Designing a Minibinder Against a RiboL-PSP-HEPN Domain Protein, Residue by Residue

The target is the RiboL-PSP-HEPN domain-containing protein from Gammaproteobacteria, and the sequence used here may be only one domain of it: MNYEDLTQEEFDVFVTGELTHRALALEDQVNAIISEYFIGNMNSKEDDFRRLILDRDGLTSQDKIEIVRAMIPIFGQSAKDSNLKKILNEVEKFKSLRNAMAHGQCRTDKADPLRLKLRMVTRSGKEKIFDITPDSHRNTIAEVDELIKRLTEARDCVCDY
The binder is a minibinder of 81 residues, and the first template was this starting design: EDLSKMSDEELRALVYEALDELEEVLEYGDDDEEERRERLKAIEKELLRIAAVVRDRDSSAYLLAATIIYIIRRALDEIDQ

Here is the predicted structure of the unmutated complex.
């Protein structure tokens, strides 16, 4: 995508949309790991399980990641072979960036109007600054698209047919 | 119309109206390709106006608008292939 033709407001919203869409794709794969383990693949109850159990307001995307992390000992060698623990850490890292786009304080840089600096304060009180440019965003999109692929492959591996 | 004077609830309703219009355009893809392109661009333009207003007022509405804009941009790219 040619971000260099965008206004700063357009760049902000397009980056937000691209990251949010990919966060949903990652969450969908995390949901699939949970549902395939507990009720199986191609189960007629899968839509009900996702809607009534997994997608309830009281169960956050972070909660679902922690559920899969707790399942790692159950998966055993297949979780090691697929590098599932590392993949989940990368999913958490990407979610921090998307949360910063949604809730972070955005500061403009007069010297570079296509540079978004997003400030978030963590629960421990530490400041996180996310520095987004067209080039860094292209790299992030490529990395997260690969992460989605790796998570899907890990799901196939740990959810033995 | 001055979107800055609308309530957060009214602005969110406009985002959902834009989503409904997008679904209609995508499901009734029998329209000629140029007409579909122009309808998609009109929806995108309206959502960009709404997004500018809600950016600092309603993060949920902003995220929804941004996601719909992404879907529109993907559809426009497919037309241009």
């Amino acid at each position: 995508m040619n971000y260099e033709d965008l206004t700063q407001e357009e760049f902000d919203v397009f980056v937000t949309g691209e990251l949010t869409h990919r966060a949903l794709a990652l969450e969908d794969q995390v949901n699939a790991i949970i549902s395939e383990y507990f009720i199986g693949n191609m189960n007629s109850k899968e839509d009900d399980f996702r809607r009534l159990i997994l997608d309830r307001d009281g169960l956050t995307s972070q909660d679902k990641i922690e559920i899969v992390r707790a399942m790692i000992p159950i998966f055993g060698q297949s979780a090691k072979d697929s590098n599932l623990k590392k993949i989940l850490n990368e999913v958490e890292k990407f979610k921090s960036l998307r949360n910063a786009m949604a809730h972070g304080q955005c500061r403009t840089d007069k010297a570079d109007p296509l540079r978004l600096k997003l400030r978030m304060v963590t629960r421990s009180g530490k400041e996180k600054i996310f520095d987004i440019t067209p080039d860094s965003h292209r790299n992030t999109i490529a990395e997260v698209d690969e992460l989605i692929k790796r998570l899907t492959e890990a799901r196939d591996c740990v959810c033995d047919y | 119309e001055d979107l800055s004077k609308m309530s957060d609830e009214e602005l969110r309703a406009l985002v959902y109206e834009a989503l409904d219009e997008l679904e209609e355009v995508l499901e009734y893809g029998d329209d000629d390709e140029e007409e579909r392109r122009e309808r998609l661009k009109a929806i995108e333009k309206e959502l960009l106006r709404i997004a500018a207003v809600v950016r600092d007022r309603d993060s949920s509405a902003y995220l929804l608008a941004a996601t719909i804009i992404y879907i529109i941009r993907r559809a426009l790219d497919e037309i241009d292939q």
Everything said here about structure or binding, outcomes included, comes from computer prediction and not from any measurement.

The first step was p.Ile71Phe, on the binder's third helix. The variant was annotated as affinity-preserving, a prediction of no real change, so the template stayed as it was. Ile71 had made no lasting contact with the target. The phenylalanine that replaced it rested against the target's His21, so the aromatic ring did find a partner. Elsewhere, though, the binder's Ala66 lost its contact with the target's Val13. The likely reading is that a new contact at one place was offset by a small loss at another.

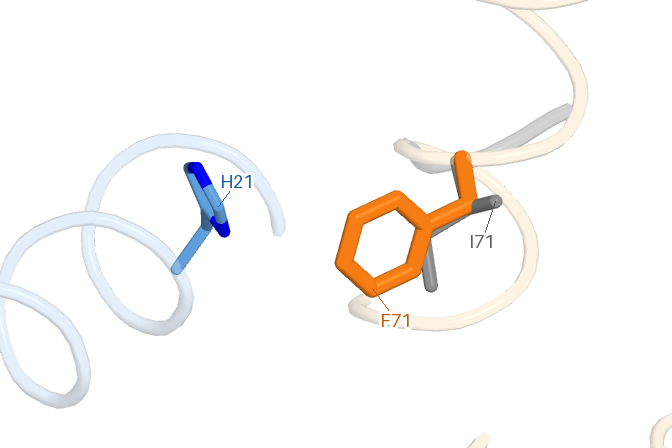
Close-up of p.Ile71Phe, with the old side chain in gray, the new one in orange and the target's His21 in blue. Here and below, any dashes link polar atoms that lie close in one sampled model; the text counts only contacts that most of the models share.

The second step moved to the binder's second helix, with p.Arg55His. The annotation for the binder was that this replacement made it bind the target worse, a plain predicted loss, and the template was kept. Arg55 had formed a salt bridge with the target's Asp12 and a hydrogen bond to the backbone of the target's Met101. His55 kept only a hydrogen bond to Asp12. Arginine carries a full positive charge, while histidine is mostly neutral near neutral pH, so a weaker attraction to the acidic Asp12 probably accounts for part of the loss.

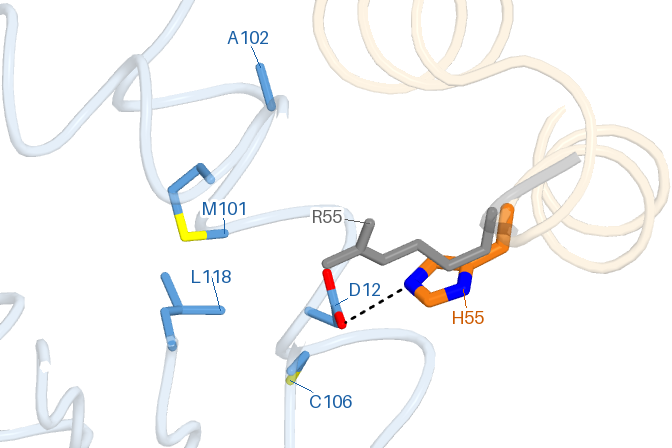
Close-up of p.Arg55His, with the target's Asp12, Met101, Ala102, Cys106 and Leu118 drawn.

Next came p.Tyr62Asn, back on the third helix. Under this replacement the interface with the target was predicted to become weaker, and by a large margin, so the template did not change. Tyr62 had lain against the target's Val13 and Thr16 and had also made a hydrogen bond to the backbone of Val13. For the asparagine variant, the model gave no placement reliable enough to read new contacts from. Asparagine is polar but much smaller and has no aromatic ring, so it probably could not cover the same surface.

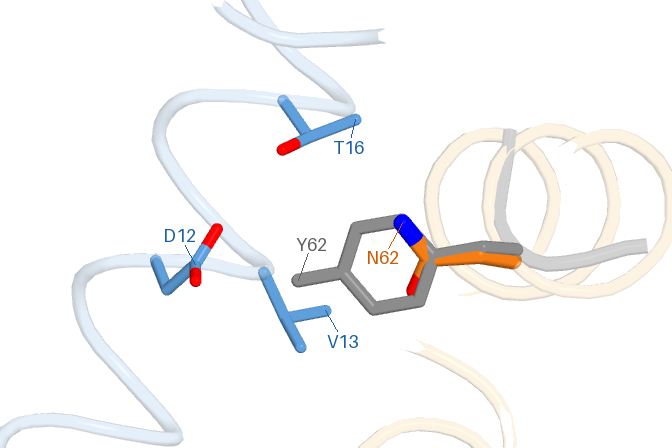
Close-up of p.Tyr62Asn, with the target's Asp12, Val13 and Thr16 drawn.

The fourth step tried the same position again, with p.Tyr62Ser. Probably, by the prediction, this left the binder binding the target much less tightly, and the template again stood. The contacts at stake were the same ones: the packing on the target's Val13 and Thr16, and the hydrogen bond to the backbone of Val13. Once more the variant had no trustworthy placement. Serine does keep a hydroxyl group, as tyrosine has, yet the predicted loss was still large. That suggests a hydroxyl without the ring's bulk was not enough here.

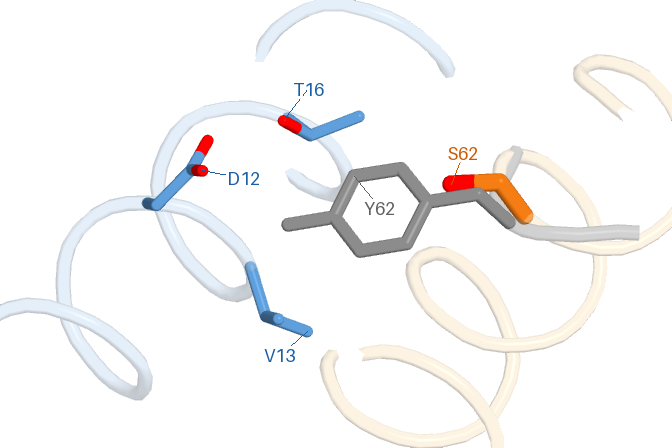
Close-up of p.Tyr62Ser, with the target's Asp12, Val13 and Thr16 drawn.

The fifth step was p.Arg73Met, further along the third helix. This variant was predicted to lose affinity for the target, plainly though not drastically, and it was not carried forward. Arg73 had packed on the target's Phe14, and Met73 did the same, so the direct contact survived. The changes lay next door. The binder's Tyr70 gained a hydrogen bond to the target's Arg22, while Tyr62 lost its hydrogen bond to the backbone of Val13. The replacement also removed a positive charge, which may have mattered beside a target surface that carries several acidic residues.

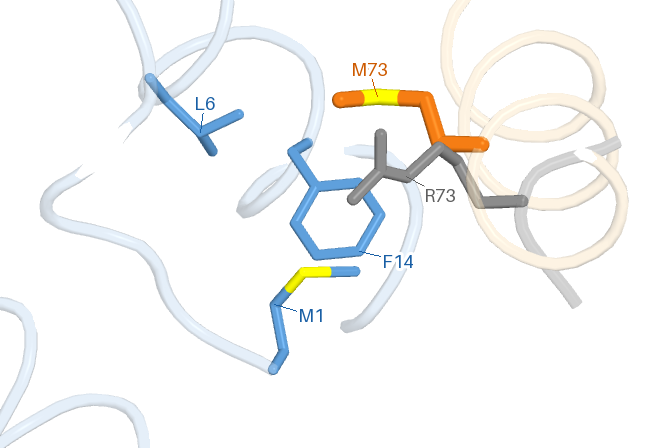
Close-up of p.Arg73Met, with the target's Met1, Leu6 and Phe14 drawn.

In the sixth step the replacement was p.Ser59Phe, near the start of the third helix. It was annotated as affinity-lowering, a plain predicted loss, and the template remained. Ser59 had sat at the edge of the interface, with only slight contact to the target's Ala102 and His103. Phe59 packed on the target's Met101 and Ala102, which looks like a gain when viewed alone. But the binder's Arg55 lost its hydrogen bond to the backbone of Met101, and the binder's Leu63 lost its contact with Ala102. A large ring in place of a small side chain probably crowded out those neighbors.

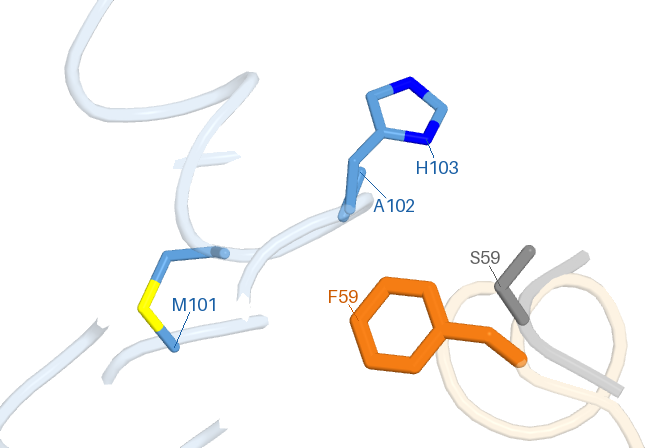
Close-up of p.Ser59Phe, with the target's Met101, Ala102 and His103 drawn.

The seventh step was p.Arg74Met. The annotation for the binder was that this replacement made it bind the target no differently, as far as the prediction could tell, and the template was left alone. Arg74 had only grazed the target's His21, and Met74 made no lasting contact at all. With so little interaction there to begin with, there was probably little to lose. Its neighbor Arg73 had been less tolerant of the same replacement, so adjacent positions on one helix need not behave alike.

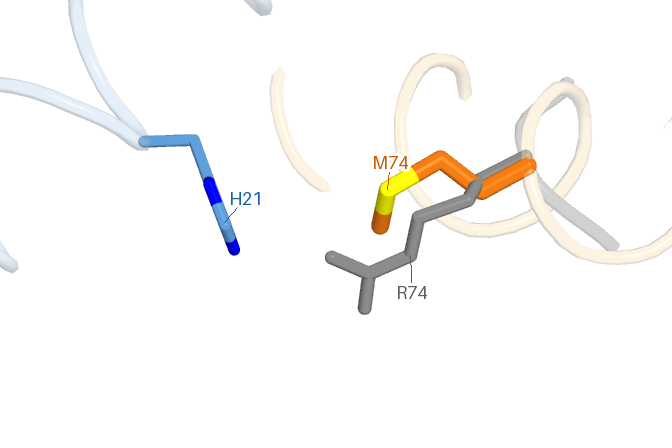
Close-up of p.Arg74Met, with the target's His21 drawn.

Then came p.Ala66Glu, in the middle of the third helix. Under this replacement the interface with the target was predicted to become far weaker, and the template was kept. Ala66 had packed on the target's Val13 and Thr16, a place where a small nonpolar side chain fitted closely. No dependable placement came out for the glutamate variant, so its contacts can't be described. Glutamate is both larger and negatively charged, and either property could plausibly have spoiled such a close fit.

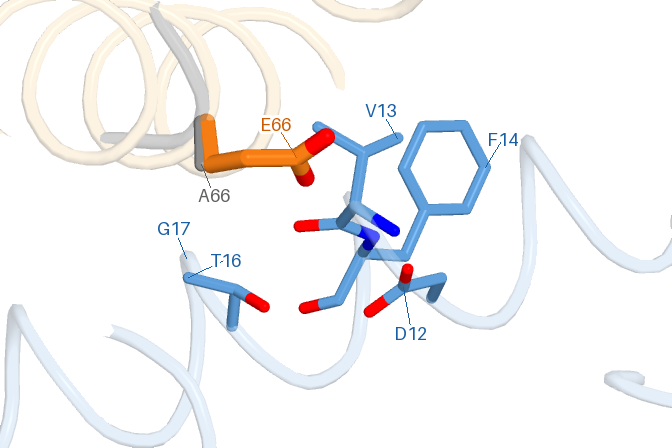
Close-up of p.Ala66Glu, the variant laid onto the earlier design's pose, with the target's Asp12, Val13, Phe14, Thr16 and Gly17 drawn.

The ninth step returned to the second helix with p.Glu44Lys. Probably, by the prediction, this left the binder binding the target much more tightly, and the variant became the new template. Glu44 had scarcely met the target's Phe14, whereas Lys44 packed against it. Elsewhere, the binder's Arg73 gained a salt bridge with the target's Glu18, and Ile69 gave up its contact with Val13 while keeping the one with Phe14. The replacement turned a negative charge into a positive one. Since the nearby target surface includes Glu9, Glu10, Asp12 and Glu18, a better match of charge is a reasonable inference for the gain.

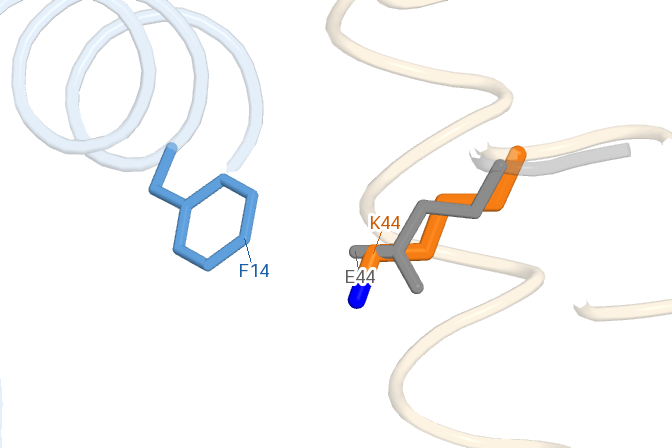
Close-up of p.Glu44Lys, with the target's Phe14 drawn.

On this new template, the tenth step was p.Tyr70Asn. The variant was predicted to lose a great deal of affinity for the target, so the Glu44Lys design stayed in place. Tyr70 had packed on the target's Gly17, Glu18 and His21. Asn70 still packed on Gly17 and made a hydrogen bond to His21, but its contact with Glu18 was gone. Two small gains appeared nearby, Ile69 on Val13 and Arg73 on the target's Met1. They evidently did not compensate, and the likeliest reason is the loss of the broad aromatic ring.

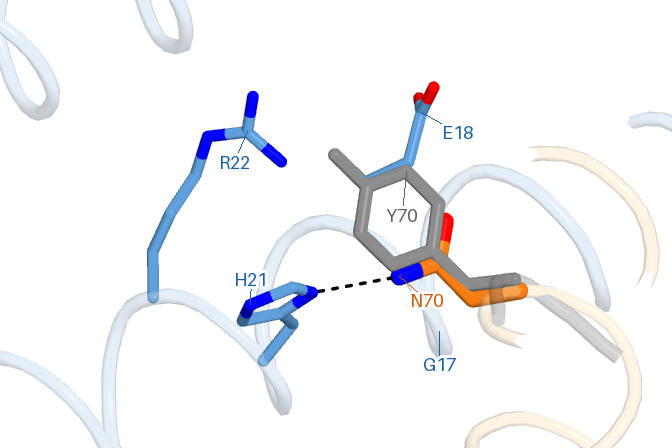
Close-up of p.Tyr70Asn, with the target's Gly17, Glu18, His21 and Arg22 drawn.

The eleventh step was p.Ile69Met, one residue earlier. It was annotated as affinity-lowering, with a large predicted drop, and was not kept. Ile69 had packed on the target's Phe14; Met69 packed on Val13 instead. The binder's Arg73 gained a contact with Met1, and Tyr62 lost its hydrogen bond to the backbone of Val13. Both side chains are nonpolar and similar in size, so the contacts only partly explain so large a drop. Methionine's greater flexibility may have contributed.

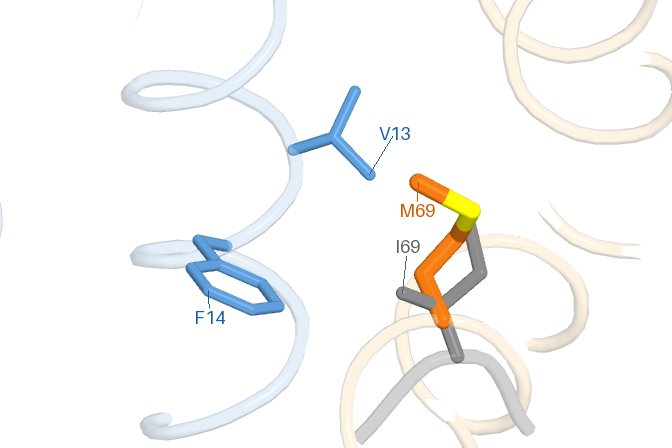
Close-up of p.Ile69Met, with the target's Val13 and Phe14 drawn.

The twelfth step was p.Leu63Gln. The annotation for the binder was that this replacement made it bind the target better, a plain predicted gain, and the variant became the template in its turn. Leu63 had packed on the target's Ala102. Gln63 kept that contact and added a hydrogen bond to the target's Arg98. Lys44 no longer packed on Phe14, yet the prediction still improved. Glutamine's polar end probably suited the charged arginine better than leucine, which can offer no hydrogen bond from its side chain.

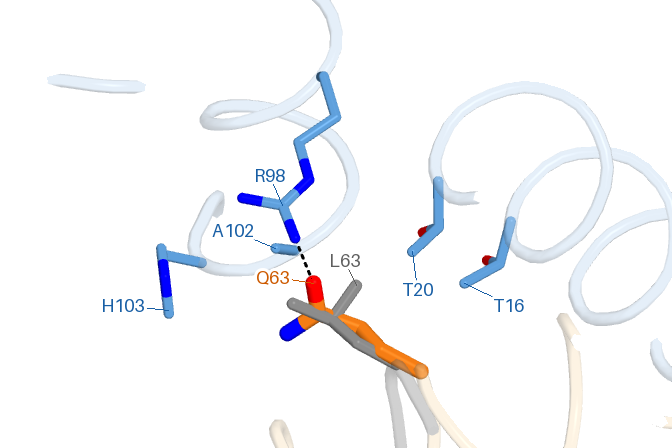
Close-up of p.Leu63Gln, with the target's Thr16, Thr20, Arg98, Ala102 and His103 drawn.

With both replacements now in the template, the next step was p.Asp77Ser, toward the end of the third helix. Under it the interface was predicted to become neither stronger nor weaker, and the template was unchanged. Neither Asp77 nor Ser77 had a lasting contact with the target. A position that stands clear of the interface would be expected to have little say in binding, and that fits this result.

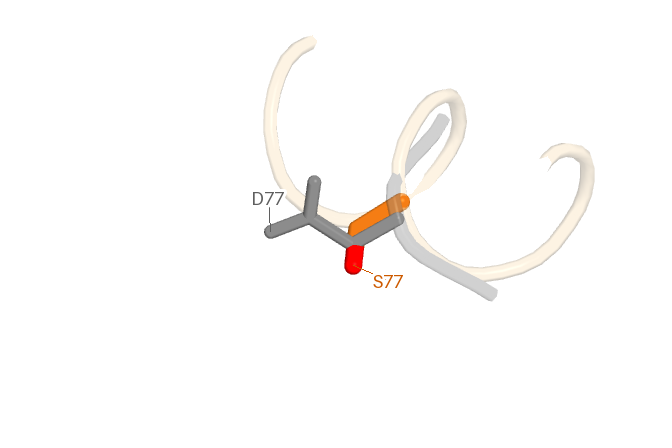
Close-up of p.Asp77Ser, where no target residue is close enough to be drawn.

The fourteenth step went back to the tyrosine, with p.Tyr62Gly. Probably, by the prediction, this left the binder binding the target far less tightly, and the template held. In this template Tyr62 did even more than at the start: it packed on Val13 and Thr16, bonded to the backbone of Val13, and made a hydrogen bond to Asp12 as well. The glycine variant had no reliable placement. Glycine has no side chain to make any of these contacts, which probably explains the loss.

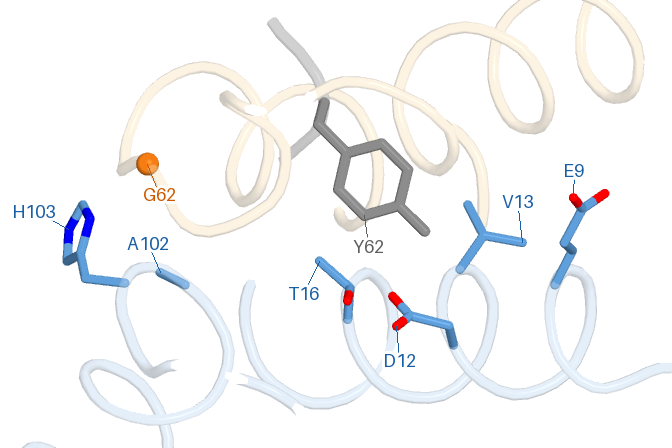
Close-up of p.Tyr62Gly, the variant laid onto the earlier design's pose, with the target's Glu9, Asp12, Val13, Thr16, Ala102 and His103 drawn.

The fifteenth step was p.Arg73Leu. The variant was predicted to lose affinity for the target, by a plain margin, and it was set aside. Arg73 had packed on Phe14 and held a salt bridge with Glu18. Leu73 packed on the target's Leu6, Glu10 and Phe14, and other binder residues gained contacts too: Lys44 a salt bridge with Glu10, Leu48 packing on Glu9, and Ile69 packing on Val13. Against that, the salt bridge to Glu18 was lost, Arg55 no longer packed on Asp12, and Tyr62 lost both of its hydrogen bonds. More contacts did not mean a better prediction here, probably because leucine cannot replace arginine's charge.

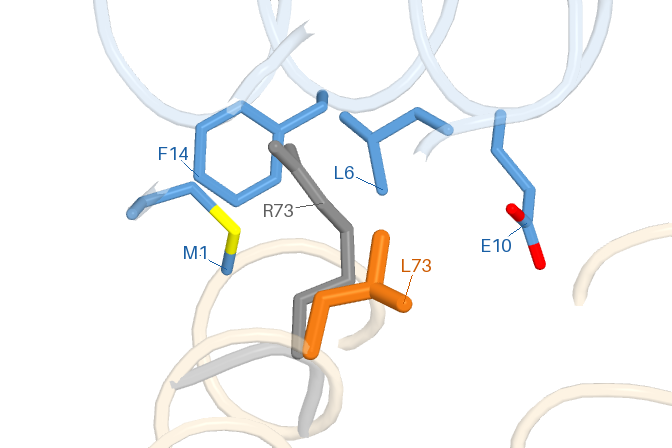
Close-up of p.Arg73Leu, the old binder laid onto the new pose, with the target's Met1, Leu6, Glu10 and Phe14 drawn.

The best design overall was therefore the template carrying p.Glu44Lys and p.Leu63Gln, predicted to bind far better than the starting design: EDLSKMSDEELRALVYEALDELEEVLEYGDDDEEERRERLKAIKKELLRIAAVVRDRDSSAYQLAATIIYIIRRALDEIDQ

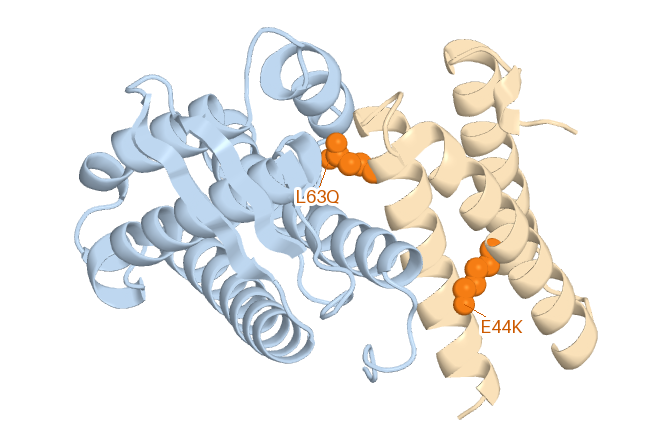
The whole final complex, with the target in pale blue, the binder in pale orange and the side chains that differ from the start as orange spheres.

What, then, does this target want from a binder? The predictions favor a third helix that lies along the target's Val13, Phe14, Thr16, Gly17, Glu18 and His21. Tyr62 is central to it. Asparagine, serine and glycine all brought large predicted losses there, so a large aromatic side chain that can also hydrogen-bond is worth keeping. Tyr70 likewise favors its broad ring over asparagine. Ala66 appears to need something small and uncharged, though only glutamate was tried, and Ile69 was better left as isoleucine than changed to methionine.

Charge matters as well. The predictions favor arginine at position 55, facing Asp12, and at position 73, near Phe14 and Glu18, where methionine and leucine both did worse. At position 44, lysine was strongly preferred to glutamate, even though its contact with Phe14 did not persist in the final model. At position 63, glutamine paired with Arg98 while still touching Ala102.

The things to avoid are a negative charge facing the acidic part of the target, a bulky ring at position 59 that may disturb its neighbors, and trading away an established hydrogen bond or salt bridge for extra nonpolar contact. Positions 71, 74 and 77 tolerated the single replacement tried at each, so they offer some freedom, but little sign of a gain.